A binder for this site on the enamine deaminase RidA (YjgF/YER057c/UK114 family) from Actinomycetes faces a mixed chemical problem. The surface is mostly helical, with acidic and basic side chains lying close to hydrophobic ones. An antibody has to cover the nonpolar parts without stranding a charge or burying a polar group that has no partner.

Target sequence: MTRKIVLGGILEQFERAFANVHATLEHAGGKPTDLVDVTSYLTDIDDYQRNGKAIGQKWREMAGTEYPAMAGIGVTQLWQPEALIEIQGVAYLGDE

Starting antibody Fv, heavy and light variable domains: VH: QVQLQESGPGLVAPSQSLSITCTVSGFSLTRYSVNWVRQPPGKGLEWLGMIFVFGRTSYNSALKSRLSISKDNSKSQVFLKMNSLHTDDTARYYCARVKNLAFDYWGQGTTVTVSS VL: DIVLTQSPASLSASVGETVTITCRASGNIGDELAWYQQKQGKSPQLLVYYADDLADGVPSRFSGSGSGTQYSLKINSLQPDDFGSYYCQHYFSDVWTFGGGTKLEIK

Predicted complex (target, then binder):
């Protein structure tokens, strides 16, 4: 895996960030339904909001309508300079 | 180049189970959801179900009790299983990729005949 | 659940004519409608997504339009290769729905 985020606009970065959350969950032995909370960290909330319809459409086609709780948080920058978005999830794997 | 290809048994007896494999290339199952559609001879398209990028599934409510969709991301394969077959399940079966809330690429389909 | 009703069920037309096929949704679908072409013996192919966006490689003589519950596919200057079946499609609440189809035949 490269150490750099692929250049692109908010929609392309959203797609990759969203996929990475679930890849991490899968490696930990979890399922999508184990995800209880999702937080998006955004360098430009206005850009995210302007693209909200397209992001929602991408979300529905990748994951469907059964969502965890979500929050979006504006930050001045992310640790990779080209990053517009980072997505973190919290999962409950507690039936064992 | 994006491709999907279905592989199935051809002929199956009633009451048995159907298993079809969709093998994909040119894209990753970690990035795109995949759907199953069937078409009985001379009839329209009927959606069967989908598997989302993250492994959750959704099914046609009329068929849900008989369907199971799964995938193996590392093998680039999506699987359809249908139990308790009837002759009405005779159809061409397709898999298709989702993009822009549409099916932008389809496999060529595989014909399954359910006959005693 | 959204129901898609296509009309006409079949249509005969000559090469060079312009035809319009309609798709009516049982509720507002917010322009989230796709159109497919299926030639005899072949897989469906995407023509239009989001009601009026042409898929890559689709000739500009195809166009989609509509809003709310009423949508249309227009085919200008029919070519021999355009004969076949046409389907509309919508996605709502994790369920995909196809219209019943319109068969376009050579006159």
């Amino acid at each position: 895996m490269t150490r750099k985020i692929v250049l692109g606009g908010i929609l392309e970065q959203f797609e990759r960030a969203f996929a990475n959350v679930h890849a991490t969950l899968e490696h930990a032995g979890g399922k999508p339904t184990d995800l209880v909370d999702v937080t998006s960290y955004l360098t430009d909330i206005d850009d995210y909001q302007r693209n909200g319809k397209a992001i929602g459409q991408k979300w529905r086609e990748m994951a469907g309508t059964e969502y965890p709780a979500m929050a979006g948080i504006g930050v001045t920058q992310l640790w990779q300079p080209e990053a517009l978005i980072e997505i973190q999830g919290v999962a409950y794997l507690g039936d064992e | 180049q994006v491709q999907l290809q279905e592989s199935g048994p051809g002929l199956v007896a009633p009451s048995q189970s159907l298993s079809i494999t969709c093998t994909v290339s040119g894209f990753s199952l970690t990035r795109y959801s995949v759907n199953w559609v069937r078409q009985p001879p001379g009839k329209g398209l009927e959606w069967l179900g989908m598997i989302f990028v993250f492994g959750r599934t959704s099914y046609n409510s009329a068929l849900k009790s008989r369907l199971s969709i799964s995938k193996d991301n590392s093998k680039s394969q999506v699987f359809l299983k249908m139990n308790s077959l009837h002759t009405d399940d005779t159809a061409r079966y397709y898999c298709a990729r989702v993009k822009n809330l549409a099916f932008d690429y389809w496999g060529q389909g595989t014909t399954v005949t359910v006959s005693s | 659940d959204i129901v898609l009703t296509q009309s006409p069920a079949s249509l005969s037309a000559s090469v060079g004519e312009t035809v319009t096929i309609t798709c009516r949704a049982s509720g507002n679908i917010g322009d989230e409608l796709a159109w497919y072409q299926q030639k005899q013996g072949k897989s469906p192919q995407l023509l239009v997504y989001y009601a009026d966006d042409l898929a890559d490689g689709v000739p500009s003589r195809f166009s989609g339009s509509g809003s709310g519950t009423q949508y249309s596919l227009k085919i200008n200057s029919l070519q021999p290769d355009d004969f076949g079946s046409y389907y509309c499609q919508h996605y709502f609440s994790d369920v995909w729905t196809f219209g019943g189809g319109t068969k376009l035949e050579i006159k």

All structures and binding outcomes here came from computation, and none was measured. Residues are numbered sequentially along each chain rather than by an antibody scheme, and antibody residues are marked heavy or light.

In the starting model, heavy F54 lay against a patch formed by target F18, A19, H22, P32, M62 and A63, while heavy CDR-H3 met target Q57 and E61. Heavy R56 paired with target E66, and light E32 with target R60. A script chose the swaps, and each variant was built on and compared with the working design, meaning the best one up to that point.

**Heavy position 55**

The first variant changed G to N at heavy position 55, and predicted affinity was essentially unchanged. The glycine, in CDR-H2, had only grazed target P32, and the asparagine found no consistent partner. A polar side chain at this edge of the interface apparently had little to gain or disturb. The starting antibody remained the working design.

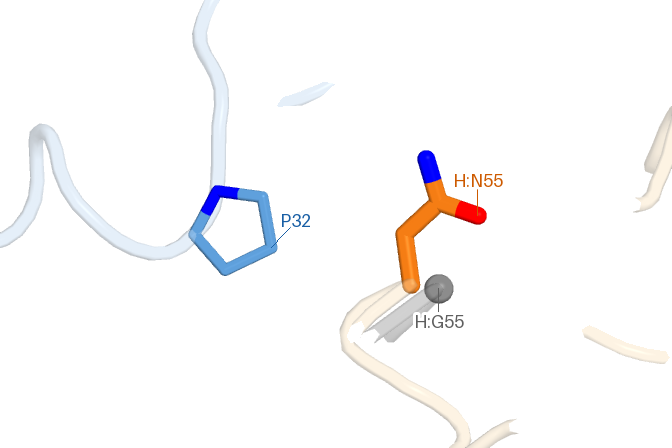
G to N at heavy position 55 near target P32, with the old side chain in gray, the new one in orange and target residues in blue. Only one of the repeated predictions is pictured each time, with dashes for its possible hydrogen bonds; a bond that most other predictions lack is treated as absent in the text.

**Light positions 50 and 93**

Y to D at light position 50, together with S to T at light position 93, outperformed the starting design in silico. In CDR-L2, the tyrosine had rested on target Q57 and hydrogen bonded to it. The aspartate kept a hydrogen bond to Q57 and also lay against target K53, forming a salt bridge. A carboxylate suits this spot because it can accept a bond from the glutamine amide while balancing the lysine's charge. In CDR-L3, position 93 merely traded a faint contact with target T65 for one with R60.

The heavy chain settled differently too: F52 gained packing on target R60 and E61, and V53 made a backbone hydrogen bond with E61. Heavy R31 left the like-charged target R16, while hydrogen bonds from heavy S33 and light E32 disappeared. The new salt bridge is a plausible source of the gain, but the swaps were not tested separately. Both entered the working design.

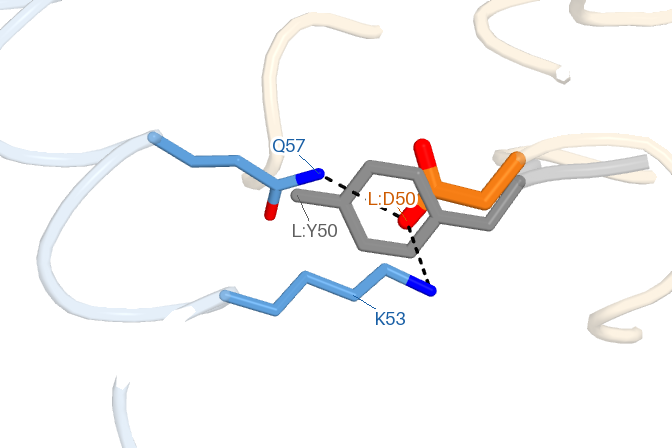
Y to D at light position 50 beside target K53 and Q57, with the old binder superimposed on the new pose.

**Heavy position 98**

With V to F at heavy position 98, predicted affinity was much lower. Both side chains packed against target E61 from CDR-H3, but with phenylalanine present, heavy L101 lost its packing on E61 and light D50 its packing on target K53. The ring was probably too bulky for a space that valine filled comfortably, so its neighbors were displaced. Valine stayed.

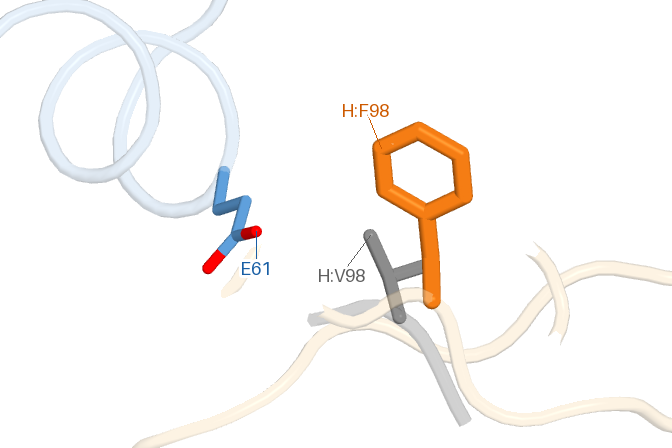
V to F at heavy position 98, shown with target E61.

**Heavy position 101**

Swapping L to H at heavy position 101 made the antibody far less likely to bind, by the model. This CDR-H3 leucine had packed on target Q57, R60 and E61, with its backbone hydrogen bonded to E61. Histidine preserved all of that and added a hydrogen bond to the backbone of Q57, so the contacts do not explain the drop. One possibility is that leucine's shape and nonpolar surface matched the carbon stretches of these long side chains better than a flat, polar ring did. The swap was dropped.

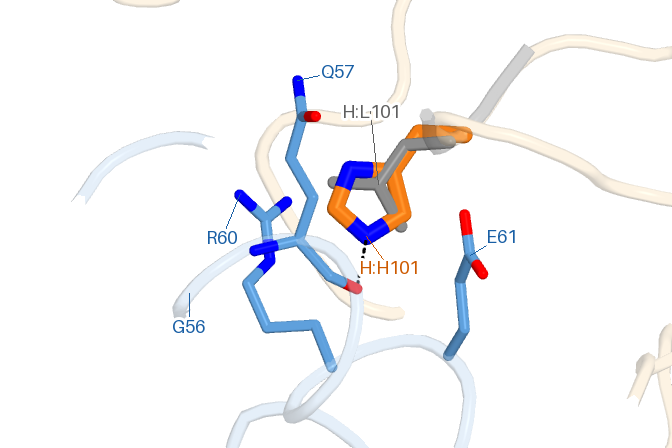
L to H at heavy position 101 among target G56, Q57, R60 and E61.

**Light positions 32 and 50**

This variant combined E to D at light position 32 with D to Y at light position 50, and it underperformed in silico. The shorter acid in CDR-L1 still formed a salt bridge with target R60. The restored tyrosine packed on target K53 and Q57 and hydrogen bonded to Q57, but could not pair with the lysine's charge. Heavy F52 also lost its packing on target E61. The result fits a preference for an acid at light 50, although shortening light 32 may have contributed. Neither swap was kept.

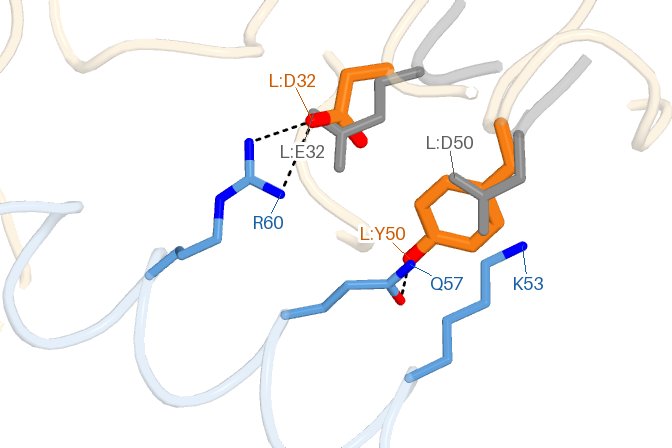
D to Y at light position 50 and E to D at light position 32, with target K53, Q57 and R60.

**Light positions 53 and 91**

Predicted affinity fell when D to F at light position 53 was paired with Y to V at light position 91. In the working design, light D53 gave target K53 a second acidic partner, whereas phenylalanine made no lasting contact. Light Y91 in CDR-L3 had hydrogen bonded through its backbone to target R60, which valine only brushed.

Heavy F52 also came off R60, and heavy V53 and F54 lost their backbone bonds with target E61 and M62. Hydrogen bonds returned at heavy S33 and light E32, evidently without making up the difference. Either swap could have been responsible, and both were discarded.

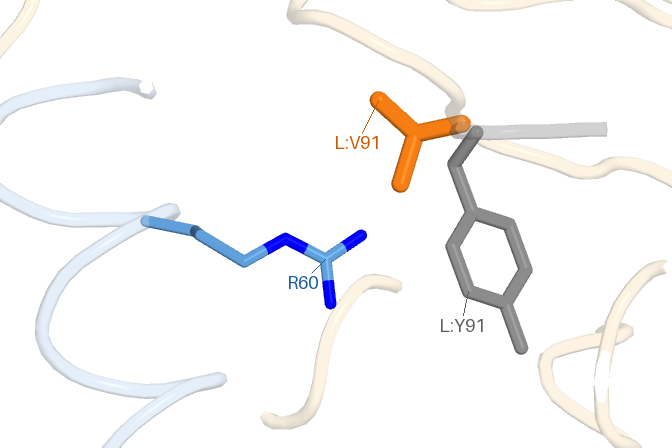
Y to V at light position 91 next to target R60.

**Light position 92**

F to I at light position 92 lowered predicted affinity. The phenylalanine had only a marginal contact with target R60, and isoleucine had no stable one. Farther away, heavy CDR-H2 again lost its packing on R60 and its backbone bonds with target E61 and M62, even as heavy S33, light E32 and light Y91 gained hydrogen bonds. Isoleucine branches right next to the backbone, which may have altered CDR-L3 and with it the seating of the whole antibody. The working design kept phenylalanine.

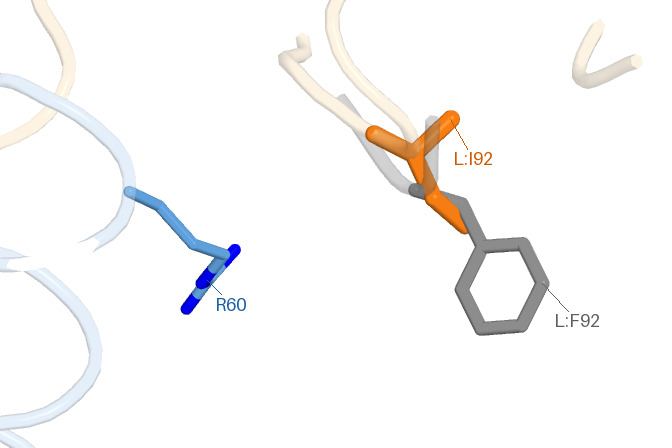
F to I at light position 92, shown with target R60.

**Heavy positions 31 and 54**

A variant carrying R to T at heavy position 31 and F to L at heavy position 54 was less likely to bind, by the model. The CDR-H1 arginine had formed a salt bridge with target E15 in the working design, while threonine just skimmed E15 and K58. Leucine at 54 held on to target F18, H22 and M62 but no longer reached A19, P32 or A63. A charge pair and some hydrophobic coverage vanished together, so their costs could not be separated here. Both swaps were rejected.

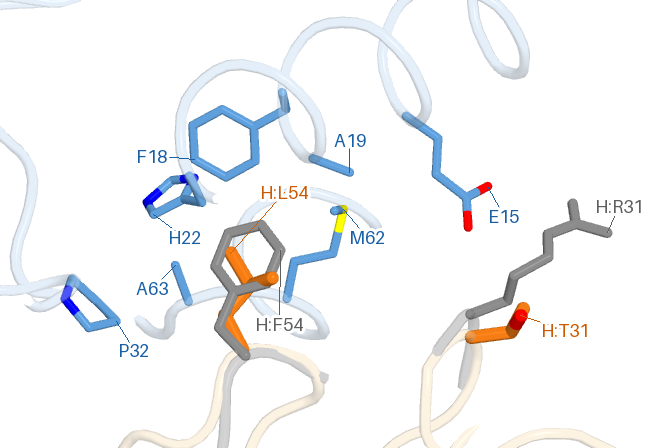
F to L at heavy position 54 and R to T at heavy position 31, with target E15, F18, A19, H22, P32, M62 and A63.

**Heavy position 52**

After F to P at heavy position 52, the design underperformed by a wide margin in silico. Phenylalanine had spread over target R60, E61, A63 and G64, whereas proline reached only A63. Heavy V53 and L101 both lost backbone hydrogen bonds with E61, and light D50 lost its packing on target K53, despite new hydrogen bonds at heavy S33, light G30 and light E32. Proline restricts the backbone and has no amide hydrogen, so it probably distorted CDR-H2 where that loop meets the target's main chain. It was not adopted.

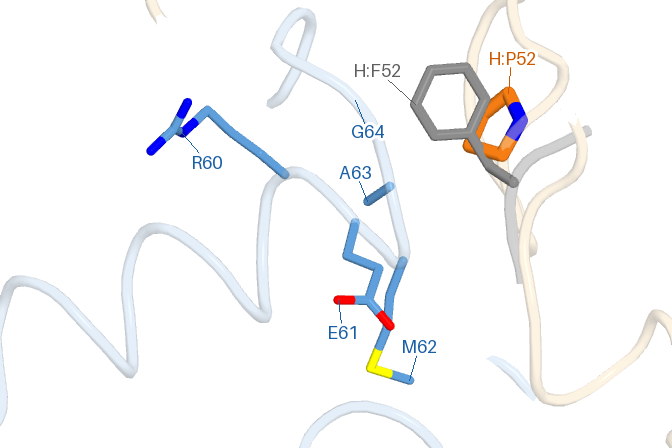
F to P at heavy position 52 against target R60, E61, M62, A63 and G64.

**Light position 91**

Y to Q at light position 91, made alone, gave lower predicted affinity. Glutamine hydrogen bonded to target R60, taking the place of the bond from the tyrosine's backbone. However, heavy F52 lost its packing on R60 and E61, heavy V53 lost its backbone bond with E61, and heavy R31 moved close to the like-charged target R16. The bonds at heavy S33 and light E32 reappeared. This suggests that the tyrosine ring helped position the two chains in a way that a flexible amide could not. Tyrosine was retained.

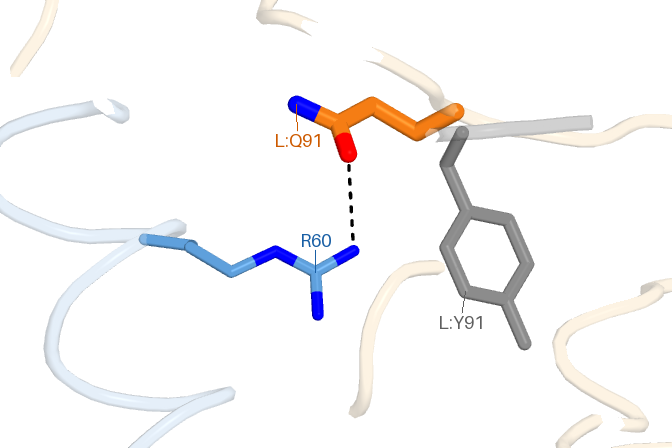
Y to Q at light position 91 beside target R60.

**Heavy position 32 and light position 91**

Y to F at heavy position 32 plus Y to E at light position 91 underperformed the working design in silico. Heavy 32 went from no regular contact to a slight touch on target E15. The glutamate formed a salt bridge with target R60, which looks attractive, but that arginine already had a partner in light E32.

As with valine at light 91, heavy CDR-H2 lost its R60 packing and its backbone bonds with target E61 and M62, while heavy S33 and light E32 regained hydrogen bonds. The repetition points toward a supporting role for the tyrosine, though the heavy swap cannot be excused on this evidence. Neither was carried forward.

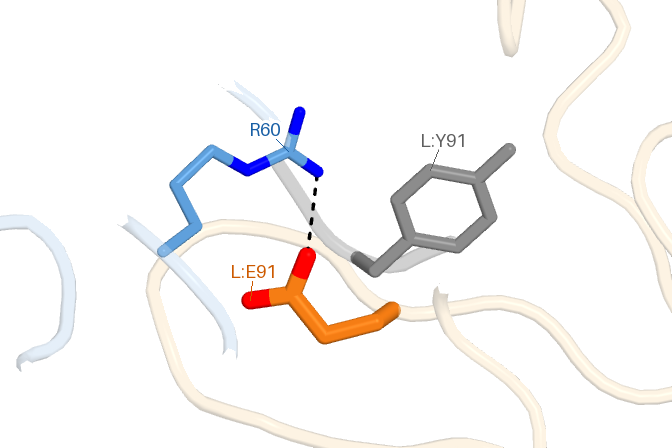
Y to E at light position 91, shown with target R60.

**Heavy position 52 again**

With F to L at heavy position 52, predicted affinity was higher. Leucine packed on target E61 and A63 and gave up the ring's contacts with R60 and G64. Light D94 also lost its packing on G64 and its hydrogen bonds to target T65, so the contacts alone do not account for the improvement. Leucine may simply have fitted more easily, staying hydrophobic while leaving intact the backbone bonds that proline had disrupted. This variant became the working design.

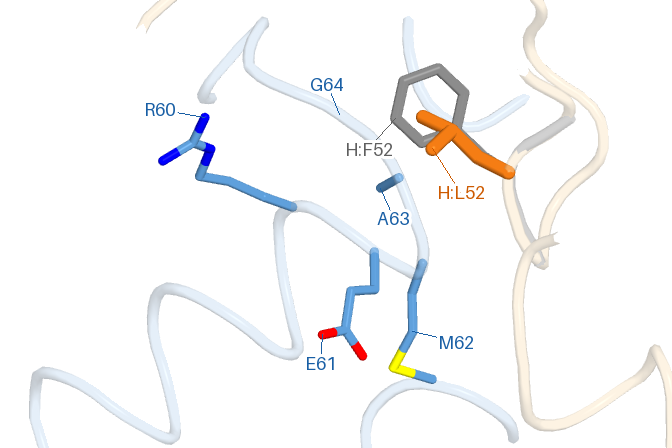
F to L at heavy position 52 against target R60, E61, M62, A63 and G64.

**Light position 92 again**

F to L at light position 92 performed about as well as the working design in silico. Where phenylalanine had grazed target R60, leucine made a backbone hydrogen bond to it, and light D94 recovered packing and hydrogen bonds with target T65. These additions brought no clear benefit. The tolerance of leucine fits the idea that isoleucine's branching was the earlier problem, although the two were tested in different backgrounds. Phenylalanine remained.

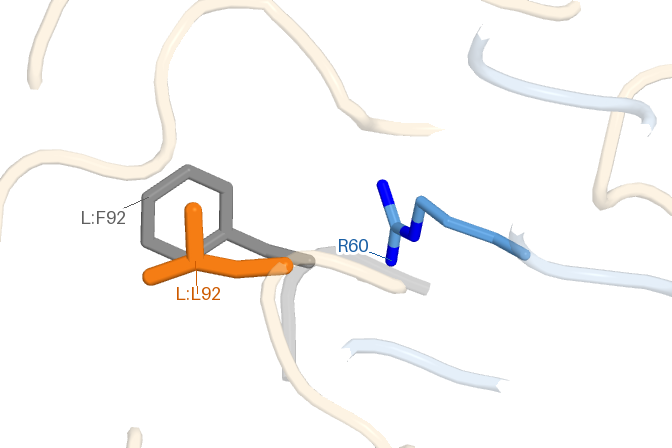
F to L at light position 92 near target R60.

**Heavy position 54**

On its own, F to L at heavy position 54 left the antibody less likely to bind, by the model. Leucine kept the backbone bond with target M62 and packed on H22 and M62, but lost F18, A19, P32 and A63. Renewed contact between light D94 and target T65 did not compensate. This isolated swap showed a cost at position 54 itself, most likely because a smaller aliphatic group could not span the broad patch that the ring covered. It was set aside.

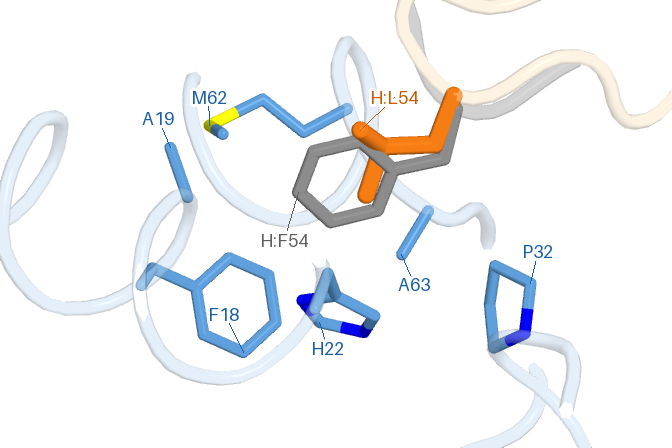
F to L at heavy position 54 in the patch formed by target F18, A19, H22, P32, M62 and A63.

**Heavy positions 54 and 101**

Combining F to Y at heavy position 54 with L to I at heavy position 101 sharply reduced predicted affinity. Tyrosine retained most of the ring's packing and hydrogen bonded to the backbone of target A19 instead of packing on that residue. Isoleucine kept only target Q57, losing the packing on R60 and E61 and the backbone bond to E61. The visible damage was mostly at 101, consistent with a need for leucine's shape, but placing a hydroxyl in a largely nonpolar patch could also have been costly. The working design took neither swap.

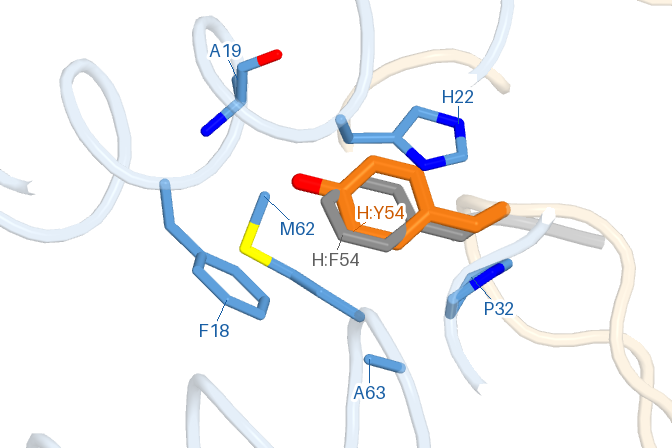
F to Y at heavy position 54, with target F18, A19, H22, P32, M62 and A63.

**Heavy position 56**

R to K at heavy position 56 made no appreciable difference to predicted affinity. Lysine maintained the salt bridge from CDR-H2 to target E66, though it lacked arginine's packing on that residue. Positive charge seemed to be enough here, whichever side chain delivered it. Arginine stayed in place.

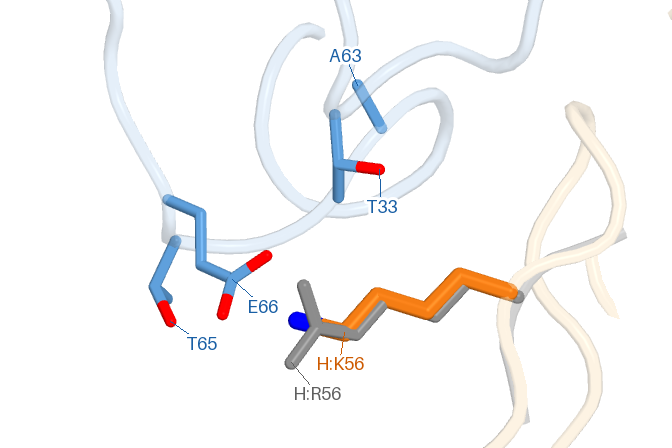
R to K at heavy position 56 near target T33, A63, T65 and E66.

**Heavy position 54 and light position 32**

F to W at heavy position 54, along with E to I at light position 32, severely underperformed in silico. The model could not place this antibody on the target with any confidence, so no new contacts could be trusted. Tryptophan may have been too large for the patch that phenylalanine occupied, and isoleucine removed the charge that had paired with target R60. Either or both could explain the result, and both were discarded.

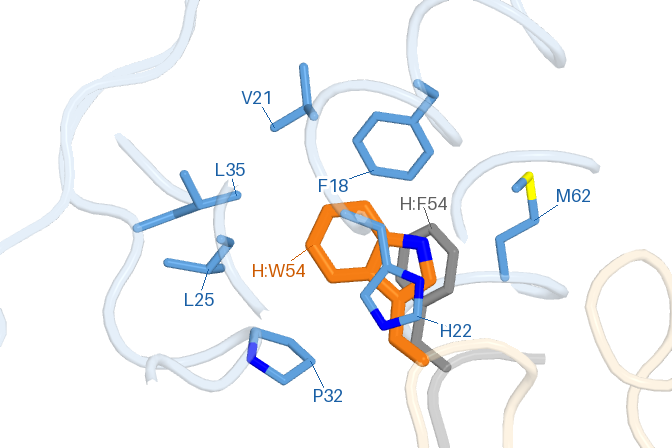
F to W at heavy position 54, drawn with target F18, V21, H22, L25, P32, L35 and M62.

**The resulting design**

The best design overall carried Y to D at light position 50, S to T at light position 93 and F to L at heavy position 52. Its predicted affinity was much higher than that of the starting antibody, though confidence in the modelled interface was only moderate.

Final sequence: VH: QVQLQESGPGLVAPSQSLSITCTVSGFSLTRYSVNWVRQPPGKGLEWLGMILVFGRTSYNSALKSRLSISKDNSKSQVFLKMNSLHTDDTARYYCARVKNLAFDYWGQGTTVTVSS VL: DIVLTQSPASLSASVGETVTITCRASGNIGDELAWYQQKQGKSPQLLVYDADDLADGVPSRFSGSGSGTQYSLKINSLQPDDFGSYYCQHYFTDVWTFGGGTKLEIK

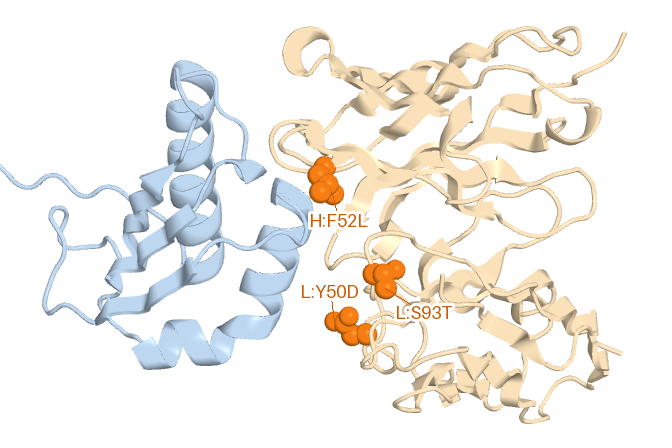
The whole final complex, with the target in pale blue, the binder in pale orange and side chains that differ from the start as orange spheres.

**What this target asks of a binder**

The predictions favor a closely fitted hydrophobic center. Phenylalanine at heavy 54 covered target F18, A19, H22, P32, M62 and A63, and every variant that replaced it fared worse, although only leucine was tested alone. Around target E61, the preferred side chains were aliphatic: leucine at heavy 52, valine at heavy 98 and leucine at heavy 101. Backbone hydrogen bonds from heavy 53, 54, 100 and 101 to target E61 and M62 accompanied that packing.

Around this center, the predictions favor complementary charges: acids at light 50 and 53 for target K53, an acid at light 32 for target R60, and bases at heavy 31 and 56 for target E15 and E66. Most of that evidence came from paired swaps, so the worth of each salt bridge is uncertain. Tyrosine was preferred at light 91, while asparagine at heavy 55, lysine at heavy 56 and leucine at light 92 were tolerated.

The model argues against proline at heavy 52, a bulky ring at heavy 98, histidine at heavy 101 and isoleucine at light 92. It also cautions against collecting polar contacts for their own sake, since several variants gained a hydrogen bond or salt bridge and still had lower predicted affinity.